User: How does an antibody cover exposed aromatic and aliphatic side chains while accommodating the aspartate and lysine among them? That is the problem posed by this site on Ssb, an archaeal single-stranded DNA binding protein.

Target: MREITFNQIREKNLKLVGRISSVDFSKVILMIERAKDNTAIKYYLMDFIFYNQNTQEGYFKVSFWKD

Starting antibody Fv, heavy and light: VH: QVQLQQSGAELVKPGASVKLSCKASGYTFTDYPMNWVRQRPEQGLEWIGWIYLKYDQTQYNEKFKGKATLTTDTSSSTAYMQLSRLTSEDSAVYFCARAEGFDYFDYWGQGTLVTVSA VL: DIVMTQSPATLSVTPGDRVSLSCRASQSIYYELHWYQQKSHESPRLLIKYVRQLQSGIPSRFSGSGSGSDFTLSINSVEPEDVGVYYCQNEKSGLYTFGAGTKLELK

Modelled complex:
Amino acid sequence: MREITFNQIREKNLKLVGRISSVDFSKVILMIERAKDNTAIKYYLMDFIFYNQNTQEGYFKVSFWKD
Amino acid sequence: QVQLQQSGAELVKPGASVKLSCKASGYTFTDYPMNWVRQRPEQGLEWIGWIYLKYDQTQYNEKFKGKATLTTDTSSSTAYMQLSRLTSEDSAVYFCARAEGFDYFDYWGQGTLVTVSA
Amino acid sequence: DIVMTQSPATLSVTPGDRVSLSCRASQSIYYELHWYQQKSHESPRLLIKYVRQLQSGIPSRFSGSGSGSDFTLSINSVEPEDVGVYYCQNEKSGLYTFGAGTKLELK
């Protein structure tokens, strides 16, 4: 599974899988591992929002995409 | 029933500050960012910033940094926006709006009119 | 720094007309495009989320389409109650941008 940019989503005409989530980075890692169970999911997008001082990690919007 | 009840209209002099309130009910206040939006007379919507109490985080539109300060009072489920060093350009209606995460704004307050007049 | 450009600025219509309102982004976006309606002396309300998803309680005559940088709000049969200003909105990295709005008015 590969990280992608907004421009690549448009260029490749990718389709969103499921809902968009807003989570800390540690949870992003868990979501990526769970997403591997669906072999149609090829890509993920991470959009940084803020650094969470309480958990000492970044907070992201995350989405998963298929061809 | 989600409701956002904003404080009443303000008439203030140039150079003063004003603190606007937005009281939330019908949901867990800390779980949703609160956004603020300005609408000057005969103009469109301008995003000011958000405050997300769950993470003790704020973010501002660059144009409003130093003008707007966002705070909350958890015990009353109330969001506040202080506007400082007011000029006539700050005369507008100010809305609060709830977002789920960093998505669309699903609920809006009724707006508060601020008039800055010498 | 994404700029959202809406056109036309004002659209005069007759009830029953099919109308389309344009929203163009200064750079490519895909899914973070939402539409709001603001009637005179009211707060905005959410109409459409994620380009084409109709918000609960919004009449089916409203629809959204588009991708990349070009997006459209359509009303397939305008009703008098649809008068107001329509705004598109983008979000990226926790920063929000509204378009300048399209005013829909009756002839």

Reply: Nonpolar surfaces favor close packing, while buried charges need partners to replace water. Every structure here, and every verdict on binding, is computed rather than measured. Numbering is sequential along each chain, and each variant is compared with the baseline, the best design so far.

User: True or false: heavy Y55F with light G94K would boost affinity.

Reply: False; predicted affinity falls sharply. Heavy Y55 rests on target F50 and Y59, and light G94 grazes target I49. The variant has no reliable pose, so either the missing hydroxyl or the bulky, charged lysine could be responsible.

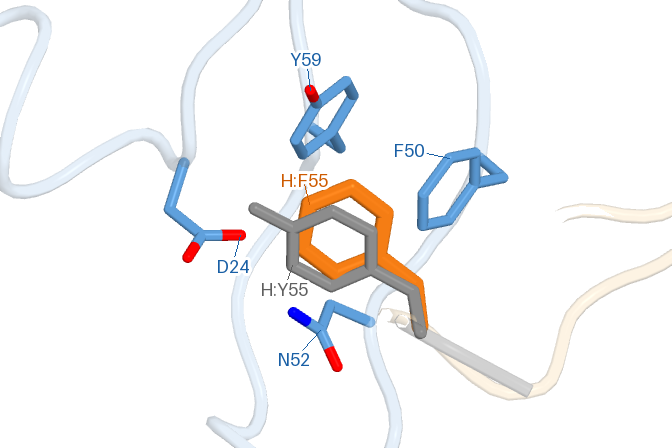
Heavy Y55F near target F50 and Y59, overlaid on the baseline pose, with old side chains gray, new ones orange and target residues blue. Each close-up shows one of several predicted models, with close polar atoms joined by dashes; only those that persist from model to model count as bonds in the text.

User: Is binding preserved, improved or reduced following heavy F102Y with light Y31W?

Reply: Greatly reduced, by prediction. Heavy F102 nestles against target I49, F50 and Y59, its backbone hydrogen-bonding to K61, while light Y31 lies on target W65. Larger rings may not fit, but no dependable pose shows which matters.

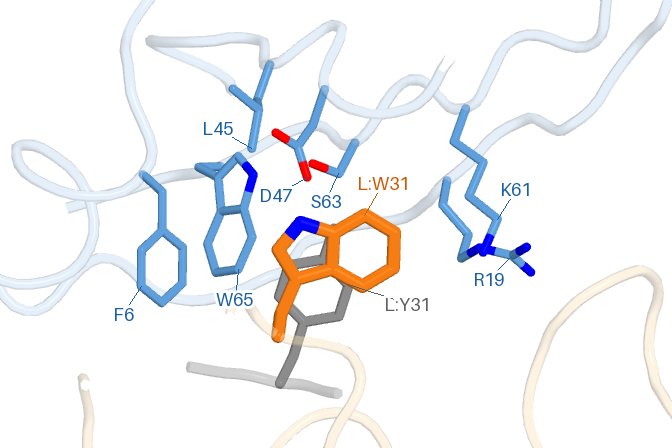
Light Y31W near target F6 and W65.

User: Does heavy Y52W/Q57I with light G94Q retain less affinity than the baseline?

Reply: Yes, much less is predicted, and the pose is uncertain. Heavy Y52 only brushes target F50 and Y59. Heavy Q57 packs against target F50 and hydrogen-bonds to the Y51 backbone, which an isoleucine side chain cannot do. Added bulk at heavy 52 or light 94 is also suspect.

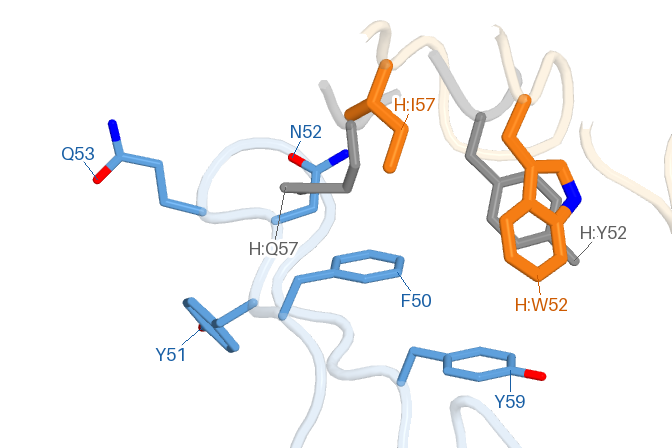
Heavy Y52W/Q57I near target F50, Y51 and Y59.

User: Where does heavy F102G with light Y50E land?

Reply: Far below the baseline in predicted binding, with no trustworthy pose. Glycine removes the ring that fills the target's I49/F50/Y59 patch, plausibly the larger loss, since light Y50 only skims target I20.

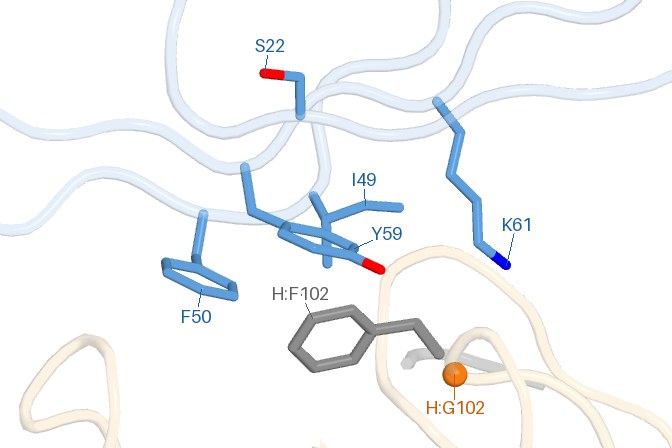
Heavy F102G near target I49, F50 and Y59.

User: Quick question: does light Y31H/E91L make it bind better?

Reply: No, predicted binding stays about the same. Light H31 keeps the contact with target W65 and adds a hydrogen bond to the E11 backbone. Leucine at light 91 gives up a salt bridge to target K61 but removes a like charge near D47. The pose shifts: light Y50 gains a hydrogen bond to target K61, and light S93 loses one to D47. These trades may cancel.

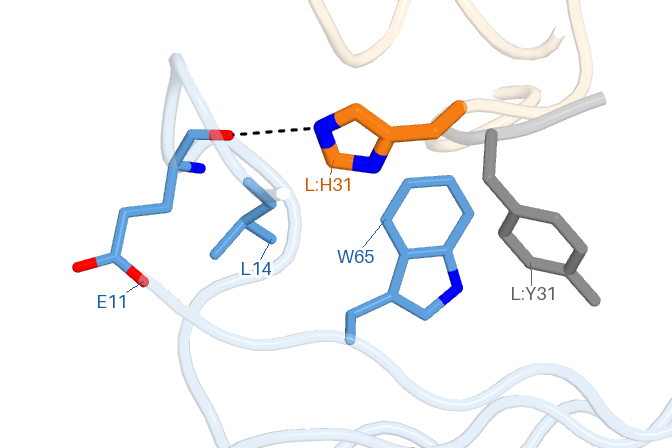
Light Y31H near target E11 and W65, with the old binder overlaid on the new pose.

User: Is binding lower or higher after light E32W/S93F?

Reply: Lower, as modelled. Light W32 packs against target F6, K61, S63 and W65 but forfeits the salt bridge to K61. Light F93 trades hydrogen bonds to target D47 for packing. Rings seem poor compensation for these polar partners.

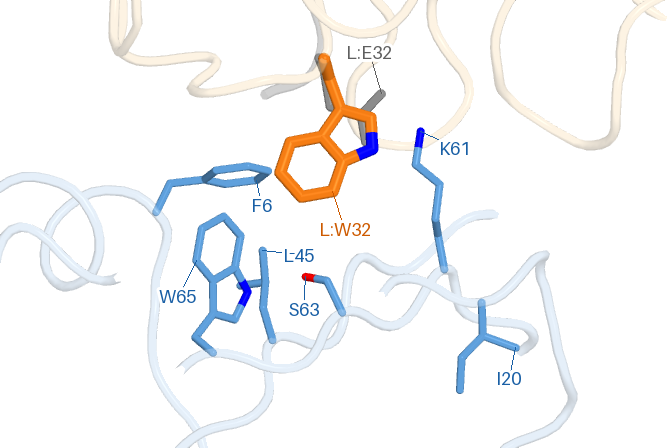
Light E32W near target F6, K61 and W65.

User: True or false: heavy Q57M with light Y30N would raise affinity.

Reply: False; computed affinity goes down. Heavy M57 stays on target F50 but drops the Y51 backbone bond. Light 30 leaves target I9 and W65 to touch F6 and hydrogen-bond to D47, while light S93's backbone lets go of D47. Neither change can be singled out.

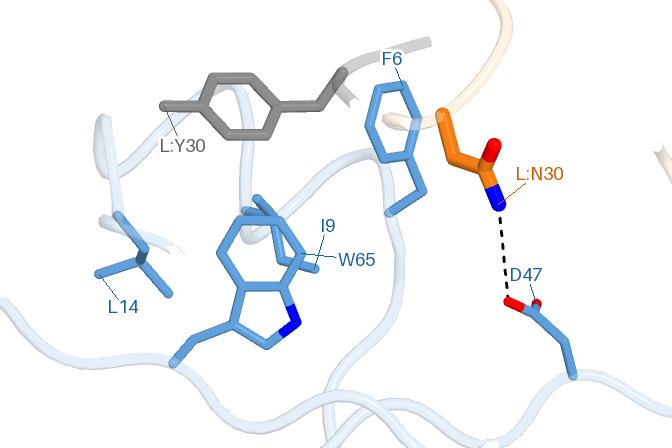
Light Y30N near target F6, I9, D47 and W65.

User: Does heavy Y55F/F102G preserve, improve or reduce binding?

Reply: It reduces predicted binding severely, leaving no credible pose. Both original rings press on target F50 and Y59, so this patch may depend on them, though neither change is tested alone.

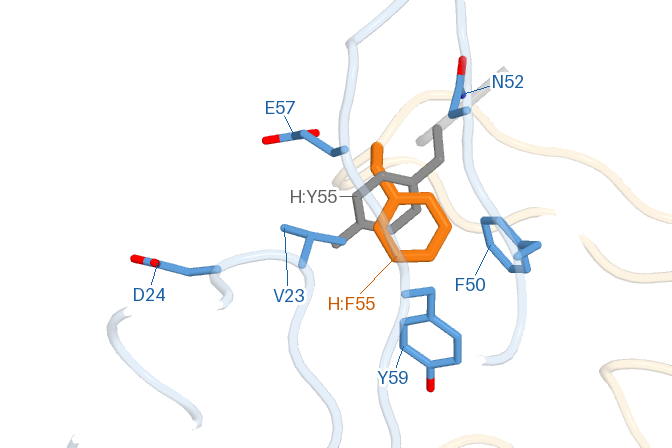
Heavy Y55F near target F50, N52 and Y59.

User: Does heavy Y52F with light Y31R/S93G hold less affinity than the baseline?

Reply: Yes, it is expected to hold less. Heavy F52 packs more closely on target F50 and Y59, and light R31 still meets target W65. But glycine at light 93 loses the hydrogen bonds to target D47, again suggesting that this acid wants a donor.

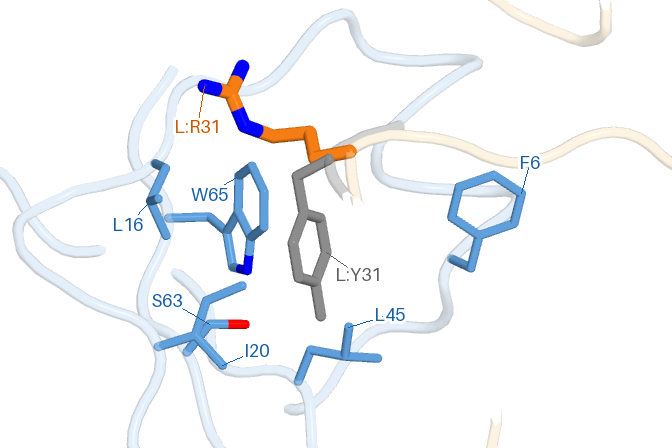
Light Y31R near target L16 and W65.

User: Where does light E32Q/Y50L land against the baseline?

Reply: Above it in predicted binding, so it becomes the baseline. Light Q32 turns the salt bridge to target K61 into a hydrogen bond, and light L50 loses the faint contact with target I20. With heavy D103 and light E91 also pairing with that lysine, a neutral amide may ease crowding among acids.

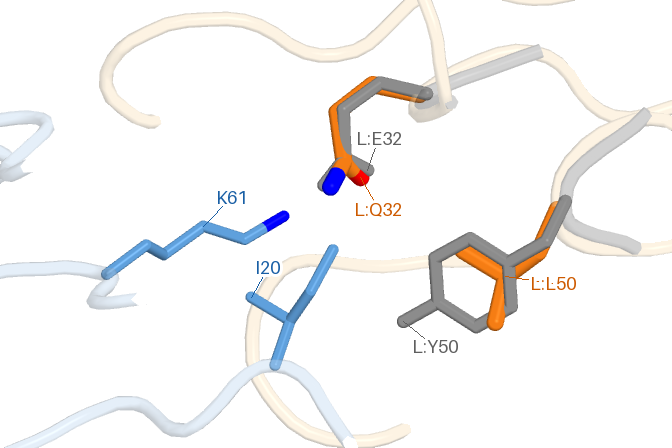
Light E32Q/Y50L near target I20 and K61.

User: Does heavy Y55N/Q57R with light E91G make it bind better?

Reply: No, it is predicted to bind far worse, without a settled pose. The changes remove a ring from target F50, N52 and Y59, put a charge beside F50, and delete a salt bridge to K61. Any could hurt.

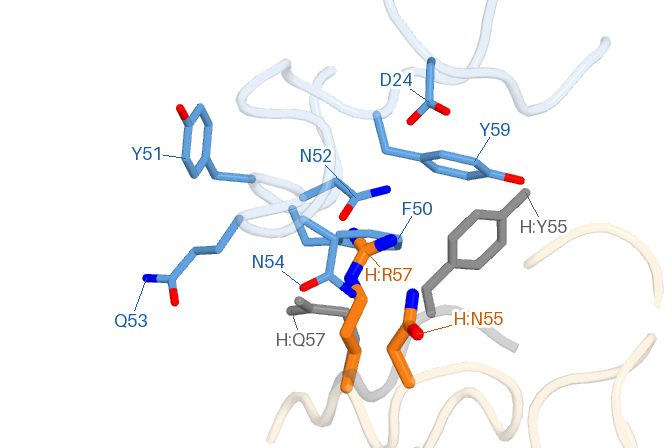
Heavy Y55N/Q57R near target F50, N52 and Y59, overlaid on the baseline pose.

User: Is binding lower or higher after heavy D103S with light I29K/Y31F?

Reply: Much lower, by prediction. Heavy D103 forms a salt bridge with target K61, and light Y31 lies against target L16 and W65. Light I29 has no steady target contact, so lysine might disturb the loop itself, but no reliable pose confirms this.

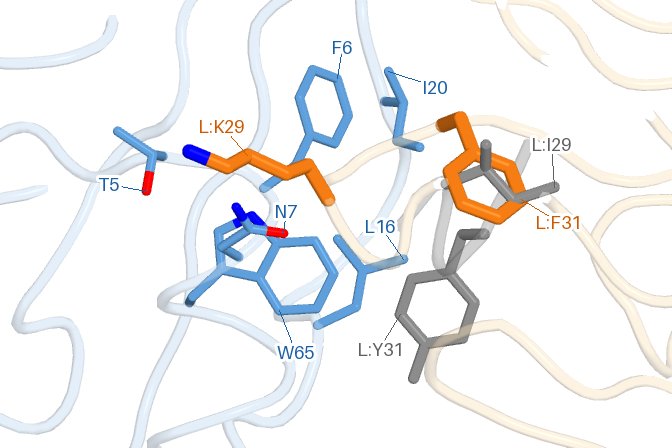
Light I29K/Y31F near target L16 and W65, overlaid on the baseline pose.

User: True or false: heavy D103S with light Y31R would strengthen binding.

Reply: False; modelled affinity drops steeply. Heavy S103 scarcely reaches target K61. Light R31 leaves target W65 and only grazes L16 and R19, while light Y30 slips off target I9. Both a salt bridge and nonpolar packing disappear.

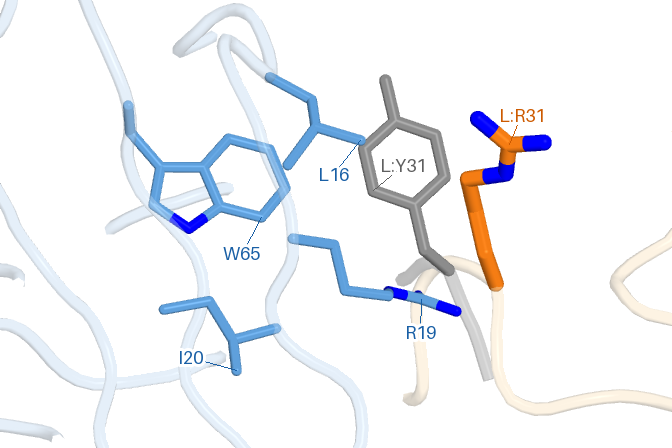
Light Y31R near target L16, R19 and W65.

User: Is binding preserved, improved or reduced by heavy D103S with light Y30G/L50Y?

Reply: Improved, as computed, and this becomes the baseline. Heavy S103 again loses the salt bridge, but the restored light Y50 hydrogen-bonds to target K61 and packs against I20. Light G30 gives up target I9 and W65, perhaps letting its loop settle: light S28 now packs on target F6 and bonds to its backbone. Heavy G101's backbone also bonds to target S22. The heavy 103 acid therefore looks dispensable in this setting.

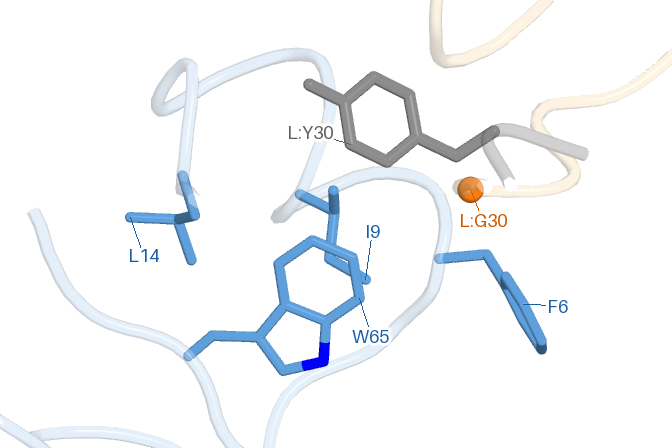
Light Y30G near target F6, I9 and W65.

User: Does heavy Q57M with light E91D retain less affinity than the baseline?

Reply: No, it is predicted to hold more, and both changes carry forward. Heavy M57 keeps target F50 but loses the Y51 backbone bond. Light D91, a shorter acid, still bridges to target K61 and sits near D47. These contacts do not explain the gain. Heavy Q57M fares worse alongside light Y30N, so context seems to matter.

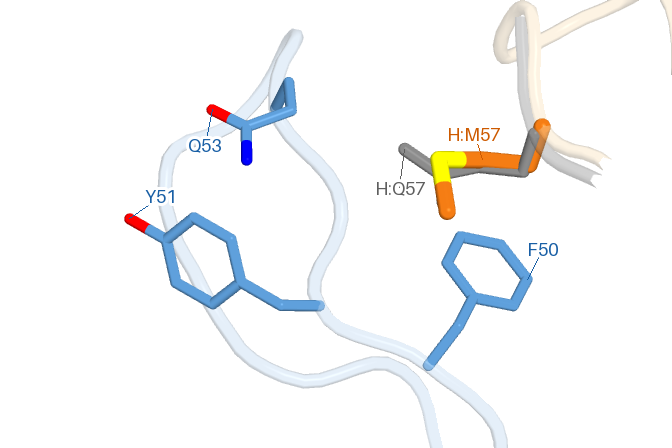
Heavy Q57M near target F50 and Y51.

User: Where does light D91V/G94L land?

Reply: Far below the baseline in expected binding, with no dependable pose. Valine cannot form a salt bridge with target K61, and leucine may crowd target I49. Since light E91L is tolerated in an earlier variant, suspicion leans toward light 94.

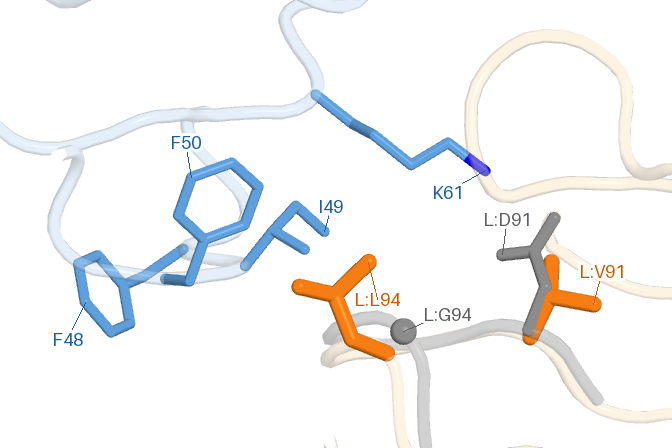
Light D91V/G94L near target I49 and K61, overlaid on the baseline pose.

User: Which design is best overall, and what does this target want?

Reply: The best carries heavy Q57M/D103S and light Y30G/E32Q/E91D. Its modelled interface is confident, and its predicted binding is far better than the start's.

Final design: VH: QVQLQQSGAELVKPGASVKLSCKASGYTFTDYPMNWVRQRPEQGLEWIGWIYLKYDMTQYNEKFKGKATLTTDTSSSTAYMQLSRLTSEDSAVYFCARAEGFSYFDYWGQGTLVTVSA VL: DIVMTQSPATLSVTPGDRVSLSCRASQSIGYQLHWYQQKSHESPRLLIKYVRQLQSGIPSRFSGSGSGSDFTLSINSVEPEDVGVYYCQNDKSGLYTFGAGTKLELK

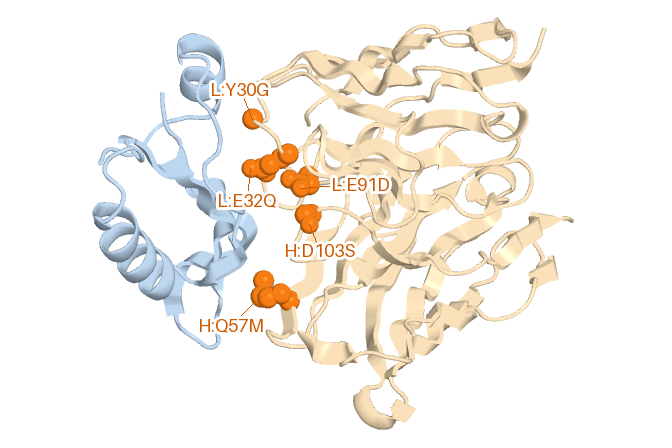
The whole final complex, target pale blue and binder pale orange, with side chains that differ from the start as orange spheres.

The predictions favor aromatic cover for the target's I49/F50/Y59 patch, led by heavy F102 and Y55, with heavy W50, Y52 and M57 also on target F50. On the light chain, they favor a ring at 31 against target L16 and W65, tyrosine at 50 against I20, and glycine at 30, with S28 and K92 meeting target F6.

The target's charges appear to prefer compact polar partners: light D91 and the heavy F102 backbone for K61, and light S93 and Q32 for D47, which Q32 reaches in the final model.

The predictions discourage replacing heavy Y55 or F102, enlarging light G94, putting arginine at light 31, or stripping light S93 of its hydrogen bonds. Because changes always come in groups, each of these preferences remains an inference.